Client: How does a binder grip a surface where greasy side chains sit among charges and exposed backbone groups? My target is 2-amino-4-hydroxy-6-hydroxymethyldihydropteridine pyrophosphokinase from Balneolales, and I have a 93-residue minibinder.

Target sequence: MAQVVVALGSNLGDRRAHLASAKAFLSTLSSTPVAASAIYETEPVGEISTRTYFNAVCSFRTDLPPFSLLEQLKMYENHHGRDAEAPRWSNRTIDLDIIDYDRMVIARQRLHVPHPEYSKRLFVLCPLQEIHPDWTDLRTGRTIDEMITVSPKIEVFKTDLNW

Starting binder: NEEEEVEEELEEFREEVKEEAEELMEEEDDEVTQQYLEEMIEMMEKGASMAQILRLFQAIAQGPKASPALRKLVKNLLSKLKKIIKKAAKAAQ

A model of the two together, with the target as the first chain:
Amino acid sequence: MAQVVVALGSNLGDRRAHLASAKAFLSTLSSTPVAASAIYETEPVGEISTRTYFNAVCSFRTDLPPFSLLEQLKMYENHHGRDAEAPRWSNRTIDLDIIDYDRMVIARQRLHVPHPEYSKRLFVLCPLQEIHPDWTDLRTGRTIDEMITVSPKIEVFKTDLNW
Amino acid sequence: NEEEEVEEELEEFREEVKEEAEELMEEEDDEVTQQYLEEMIEMMEKGASMAQILRLFQAIAQGPKASPALRKLVKNLLSKLKKIIKKAAKAAQ
């Protein structure tokens, strides 16, 4: 079994419900209870953003190897985020990213773990810090506190939402 | 005894999975299929349990991007695995 961390995000529709549904799906891939952060609300990034994001992280153990896990996450995203009328750069109902797989750096075609940008994203780092305060980045050795300090500043708020 | 027989069947099954996966890798150029086959081989080499193999094969069979040949292979192997699982459950009674 591998210990994994998955980041969740939603900026369309009932964002809390989308995160809750995705957590339930992750539970079907898990051999242990899913450990989840609170939901964090983050301001939109860039001038074309429309709504705030809800973001969280989940940690669990899985019997799936890394590529099979990725494909399950992609299948879920496509099934629950499909909008045939949306532009090419459309918002998604749910985003799922692998942040960690058994403390391994994986760089293969179509599979990059940790997600290459996670270490610069407060909306990932804040919920990650909540459940893994001693986290270190595999690529640089930086602590989670160091990564938060140097990341581009955005407003991130921990919510009291149940999920 | 029955427990030893089940363990021998599972090991033979792991070798069959590796052989079938290696053969399909030589025939398929699809990158997604290649990645699945590499993971199947690796799991067998590590001595994966019946439960681990079952979960992997079910995930591949349900995945939308696996090639038709891979899906057919995995569904056939699933049928064989389920027979081994049933035999193991009887041996534990």

Consultant: It has to cover the nonpolar parts while finding partners for polar groups that lose their water. Every structure and binding effect here is a computer prediction, not a measurement.

Initially, the binder's helix 2 lies across target Pro65 and Phe67, with binder Glu39 hydrogen bonding to the backbone of target Phe67 and Ser68 and to the serine's side chain. Helix 3 reaches target Asp63, Pro65 and Gln72. Each variant is built on the best design so far, which I call the working design, and compared with it.

Client: What does Ala51Arg do? That alanine, in helix 3, has no steady contact with the target.

Consultant: The variant is predicted to bind better and becomes the working design. Arg51 forms a salt bridge with target Asp63, while binder Glu39 and Glu42 gain bridges to target Arg108. The long, positive side chain probably helps by reaching a carboxylate that alanine cannot.

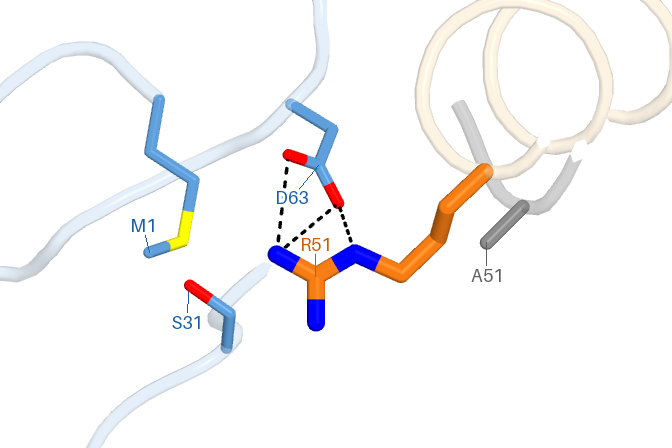
Ala51Arg is shown with target Met1, Ser31 and Asp63, with the old side chain gray, the new one orange and target residues blue. Here and below, any dashes link polar atoms that lie close in one sampled model; the text goes by what most predictions agree on, which may be fewer bonds.

Client: And Pro64Asp, in the loop after helix 3? The proline rests against target Met75.

Consultant: This is computed to be favorable, and it is kept. Asp64 has no steady partner at this stage, but binder Lys65 no longer sits close to target Lys74. Relief of that repulsion may explain the gain.

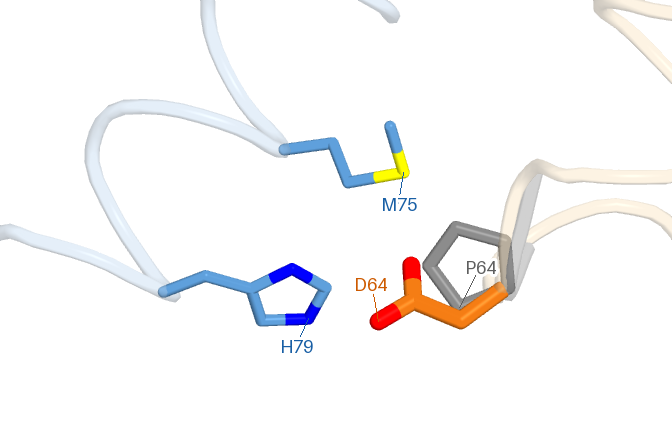
Pro64Asp is shown with target Met75 and His79.

Client: Arg55Ala shortens a helix 3 side chain that lies against target Asp63. How does it fare?

Consultant: It outperforms the working design in silico and carries forward. Ala55 still touches Asp63, and binder Arg51 now packs against that aspartate too, though binder Glu39 loses contact with target Pro66. A small neighbor plausibly gives Arg51 room to settle.

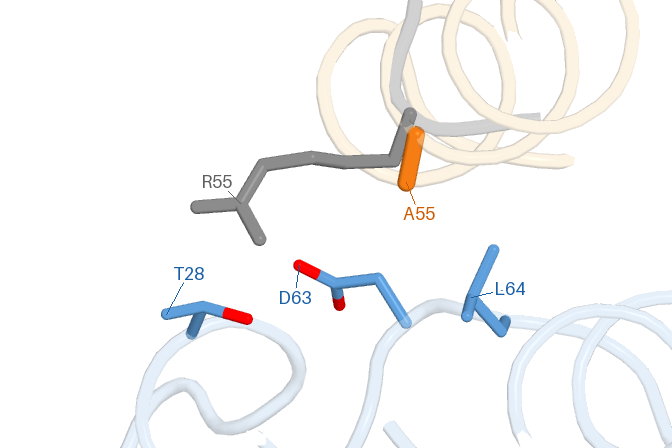
Arg55Ala appears with target Thr28, Asp63 and Leu64.

Client: What about Gln35Met with Ala59Ser? Gln35 in helix 2 touches target Phe67, and Ala59 in helix 3 touches target Gln72.

Consultant: By the model, this variant is more likely to bind, so both replacements stay. Met35 contacts target Phe67 and Arg108, Ser59 adds a hydrogen bond to Gln72, and binder Glu38 gains a salt bridge to Arg108. Methionine suits an aromatic neighbor and a hydroxyl suits an amide, so either could be responsible.

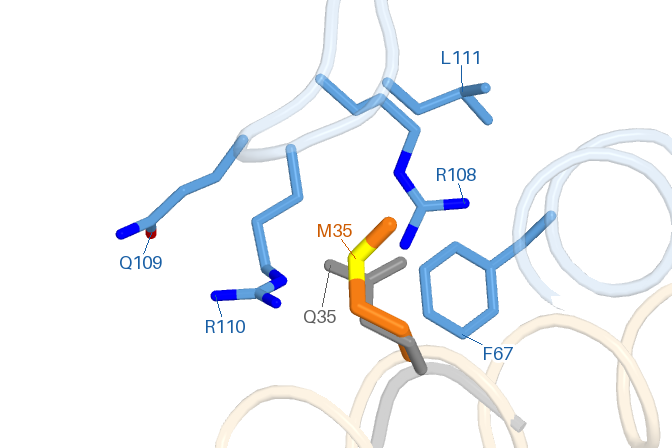
Gln35Met is shown with target Phe67 and Arg108 through Leu111.

Client: Asp29Lys reverses the charge of a binder loop residue with no lasting target contact. Does that matter?

Consultant: Predicted binding is about the same, and the working design keeps Asp29. The lysine finds no partner either, presumably because it lies too far from the target.

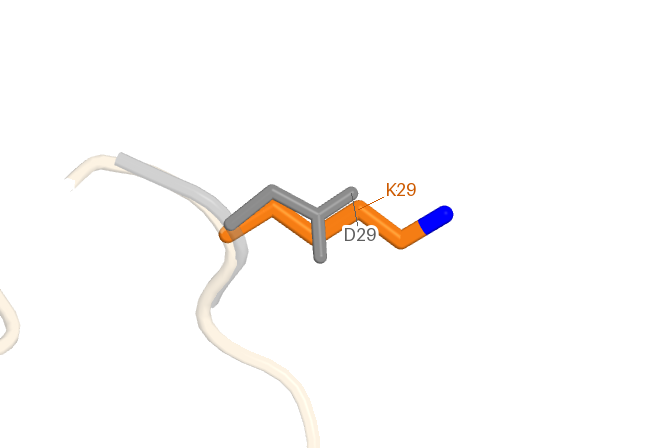
Asp29Lys is shown with no target residue near enough to draw.

Client: Suppose Glu45Ala, Lys65Ser and Lys83Pro come together. Loop residue Lys65 grazes target Glu71 and Asn78, while Glu45 in helix 2 and Lys83 in helix 4 have no steady target contacts.

Consultant: The combination is predicted to bind better, and all three enter the working design. Ser65 hydrogen bonds to Glu71, although binder Ser59 loses its hydrogen bond to target Gln72. Ala45 and Pro83 stay off the interface. The new bond is a plausible contributor, but its effect is not isolated, and proline usually strains a helix.

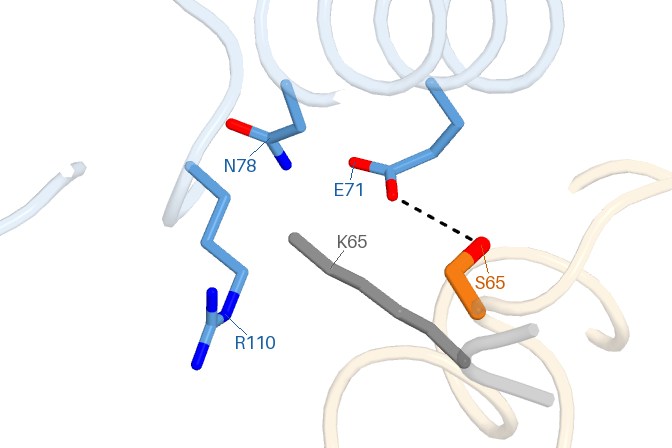
Lys65Ser appears with target Glu71, Asn78 and Arg110.

Client: How about Leu56Ser with Gly63Leu? Leu56 in helix 3 leans on target Pro65, and loop residue Gly63 only brushes target Met75.

Consultant: The pair performs about equally in silico, so neither is adopted here. Ser56 still touches Pro65, and Leu63 spreads over target Glu71, Gln72 and Met75. Other contacts rearrange: binder Ser59 regains its hydrogen bond, for instance, while binder Tyr36 leaves target Ser68. Gaining nonpolar surface at one position may offset losing it at the other.

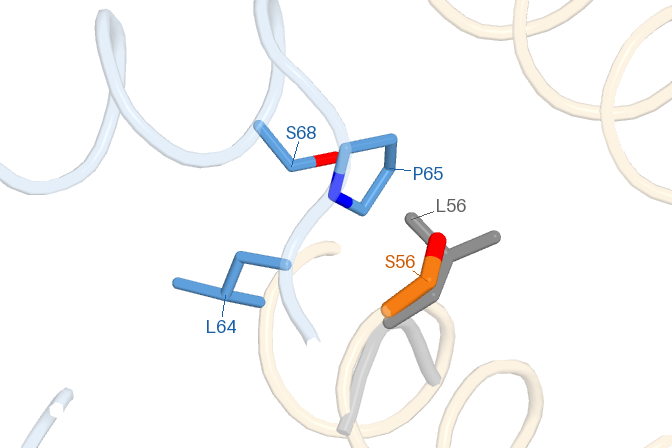
Leu56Ser is shown with target Leu64, Pro65 and Ser68.

Client: And Asn1Ser, at the binder's amino terminus, where the asparagine has no regular target partner?

Consultant: It is computed to be neutral and is left out. Serine is likewise away from the interface.

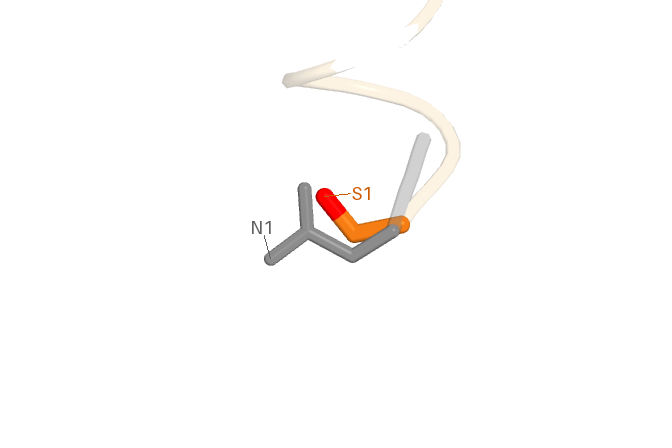
Asn1Ser appears without target residues, none being close enough to draw.

Client: What happens with Tyr36His plus Arg51Val? Tyr36 in helix 2 covers target Phe67, Ser68 and Glu71, and Arg51 packs and pairs with target Asp63.

Consultant: This variant is far less likely to bind, by the model, and is dropped. It has no reliably predicted placement on the target, so its contacts cannot be described. Valine cannot make the salt bridge and histidine offers a smaller, more polar ring, so either or both may be to blame.

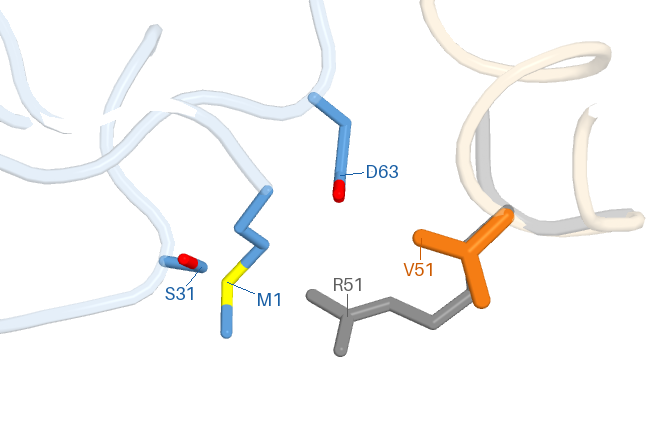
Arg51Val is shown with target Met1, Ser31 and Asp63, with the variant laid onto the earlier design's pose.

Client: Thr33Ser removes a methyl group from a helix 2 residue that makes no steady target contact. What follows?

Consultant: There is little change in predicted binding, and Thr33 stays. Serine does not engage the target either, so the methyl group seems unimportant to the interface.

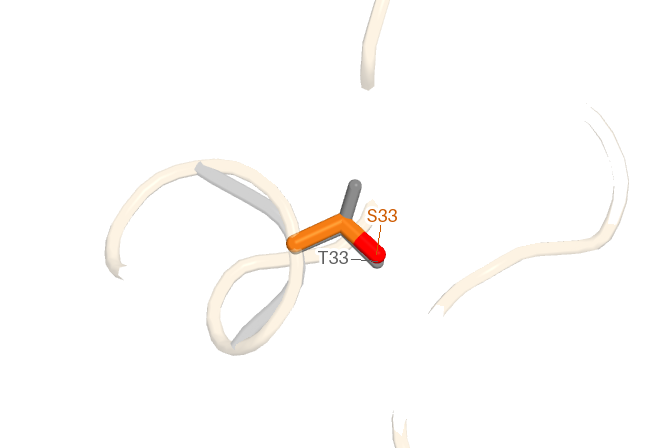
Thr33Ser is shown with no target residue within drawing range.

Client: Consider Met35Ile with Glu39Tyr, both in helix 2. Met35 touches target Phe67 and Arg108. Glu39 lies against target Pro65 and Phe67 and makes those hydrogen bonds to Phe67 and Ser68.

Consultant: The variant underperforms by a wide margin in silico and is discarded. The binder shifts, with Tyr39 meeting target Pro65, Pro66 and Met104 and hydrogen bonding to target Tyr101. Ile35 keeps methionine's partners and adds target Leu111, while binder Glu31 loses its salt bridge to target Arg110 and bonds to nearby backbone instead.

I suspect the loss of Glu39's hydrogen bonds. A carboxylate suits the exposed backbone NH groups at the start of a helix, and tyrosine cannot cap them in the same way. Still, the branched isoleucine could contribute.

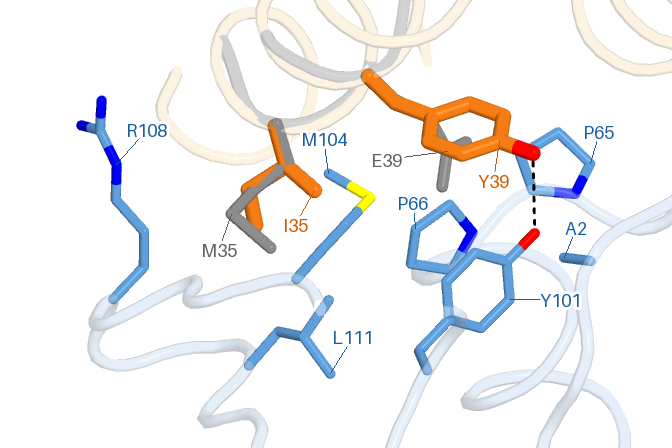
Glu39Tyr and Met35Ile appear with target residues including Pro65, Tyr101, Arg108 and Leu111, with the old binder laid onto the new pose.

Client: What of Glu31Asp? This helix 2 glutamate lies along target Gln109 and Arg110, hydrogen bonding to the first and forming a salt bridge with the second.

Consultant: The model finds it about as likely to bind, so Glu31 remains. The shorter aspartate only skims those residues. The contacts do not explain why losing the bonds costs so little.

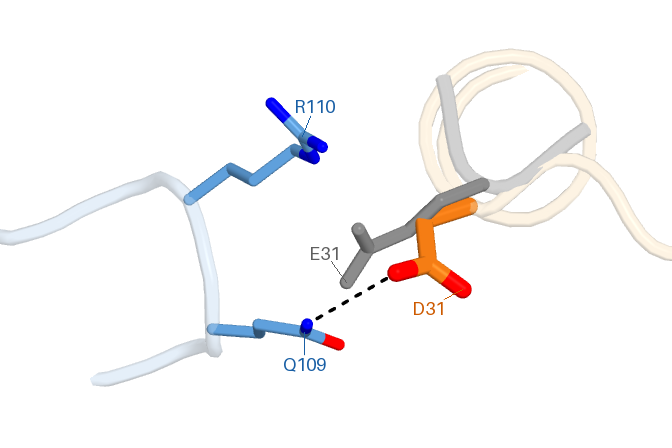
Glu31Asp is shown with target Gln109 and Arg110.

Client: And Glu38Leu, in helix 2? In the working design, that glutamate makes only glancing contact with target Arg108.

Consultant: The computed effect is negligible, and it is not taken up. Leucine is just as marginal a neighbor for Arg108, suggesting that charge here matters little.

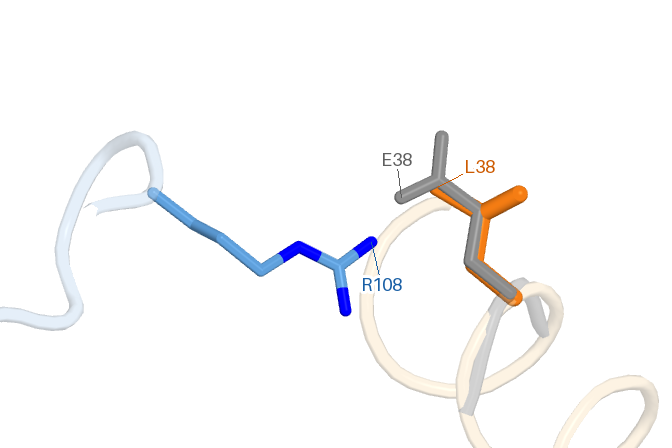
Glu38Leu appears with target Arg108.

Client: Ala55Ile changes the helix 3 alanine that touches target Asp63. How does that compare?

Consultant: It is predicted to bind worse, so alanine stays. Ile55 touches both Asp63 and target Leu64, but binder Arg51 stops packing against Asp63. The extra bulk may crowd a more useful interaction.

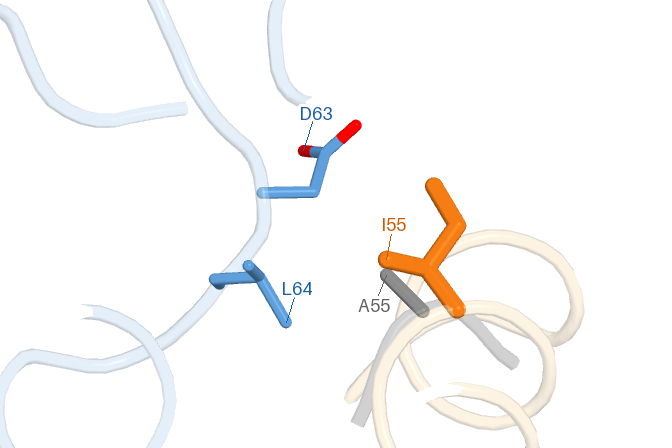
Ala55Ile is shown with target Asp63 and Leu64.

Client: What about Ala55Arg, restoring the original residue at that same spot beside target Asp63?

Consultant: That is computed to be unfavorable and is set aside. Arg55 touches Asp63 and hydrogen bonds to the backbone of target Thr28, and binder Met35 gains contact with target Arg110. These added contacts do not account for the result, but alanine's advantage over both isoleucine and arginine suggests a preference for small size.

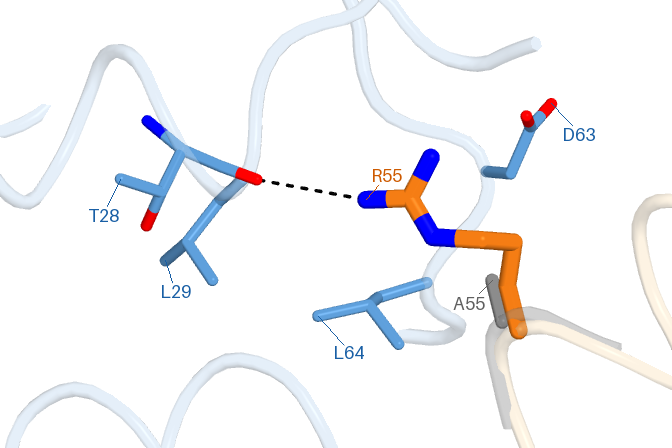
Ala55Arg appears with target Thr28, Leu29, Asp63 and Leu64.

Client: How does Met43Glu do? The methionine, in helix 2, sits against target Pro65.

Consultant: The variant is predicted to bind far worse, and Met43 is retained. Glu43 still touches Pro65, so the likely cause is chemistry: pressing a carboxylate against a nonpolar ring strips away water without supplying a compensating partner.

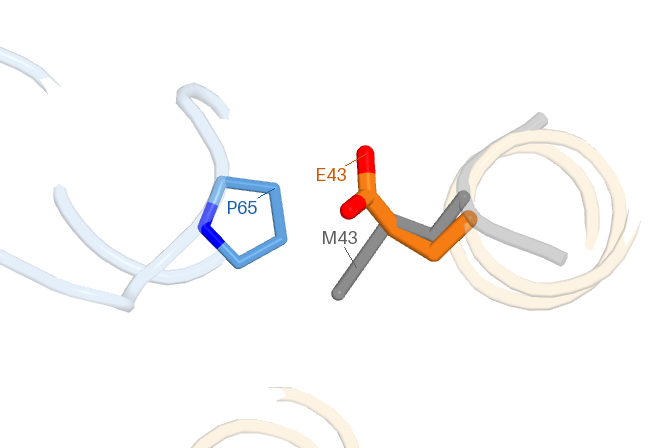
Met43Glu is shown with target Pro65.

Client: And Tyr36Leu, Ser49Thr and Gly63Leu together? Tyr36 contacts target Phe67, Ser68 and Glu71. In the binder's loops, Ser49 has no steady target partner and Gly63 grazes target Met75.

Consultant: This variant outperforms the working design in silico and takes its place. Leu36 keeps contact with Phe67 and Ser68, Thr49 stays off the interface, and Leu63 covers target Glu71, Gln72 and Met75. Binder Val32 now reaches Glu71, and binder Met35 reaches target Gln109 and Arg110. Broader packing may be the reason, but no replacement can be credited alone. Leu63 made the same contacts alongside Leu56Ser without a net gain.

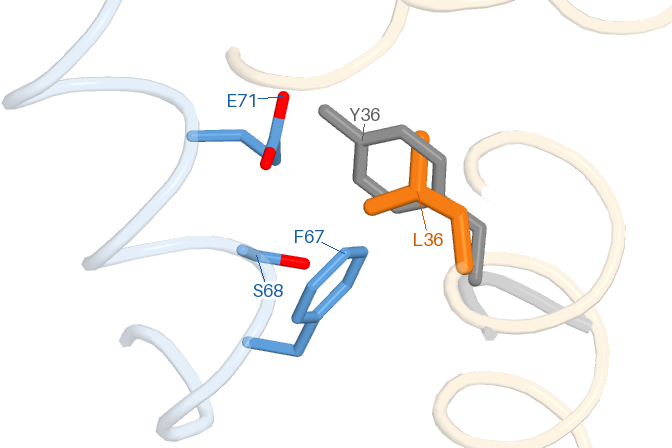
Tyr36Leu appears with target Phe67, Ser68 and Glu71.

Client: Which design is best overall?

Consultant: That one, which is predicted to bind far better than the start and has a confidently modelled interface. It carries Gln35Met, Tyr36Leu, Glu45Ala, Ser49Thr, Ala51Arg, Arg55Ala, Ala59Ser, Gly63Leu, Pro64Asp, Lys65Ser and Lys83Pro.

Final binder: NEEEEVEEELEEFREEVKEEAEELMEEEDDEVTQMLLEEMIEMMAKGATMRQILALFQSIAQLDSASPALRKLVKNLLSKLKPIIKKAAKAAQ

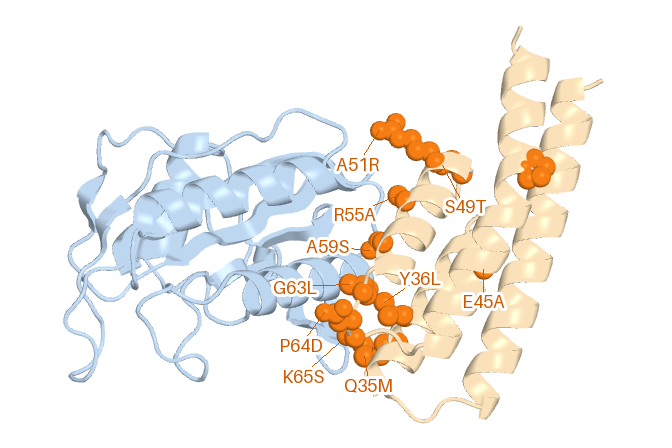
The final complex has the target in pale blue and the binder in pale orange, with side chains that differ from the start as orange spheres.

Client: So what does this target want from a binder?

Consultant: The predictions favor nonpolar side chains around target Pro65 and Phe67, supplied by binder Val32, Met35, Leu36, Met43 and Leu56, with Glu39 among them to hydrogen bond to the target's backbone. Near target Asp63, they favor arginine at binder position 51 and a small residue at 55. Single replacements give the clearest support for Met43, Arg51, Ala55 and Asp64, which in the final model touches target Met75 and hydrogen bonds to target His79.

Combined replacements lend weaker support to leucine at binder position 63 and serines at 59 and 65, which bond to target Gln72 and Glu71 respectively. Binder Glu31 and Glu42 pair with target Arg110 and Arg108, though shortening Glu31 is tolerated.

The predictions argue against a carboxylate at binder position 43 and bulk at 55. They also caution against giving up Glu39 or Arg51, although each was lost only alongside another replacement.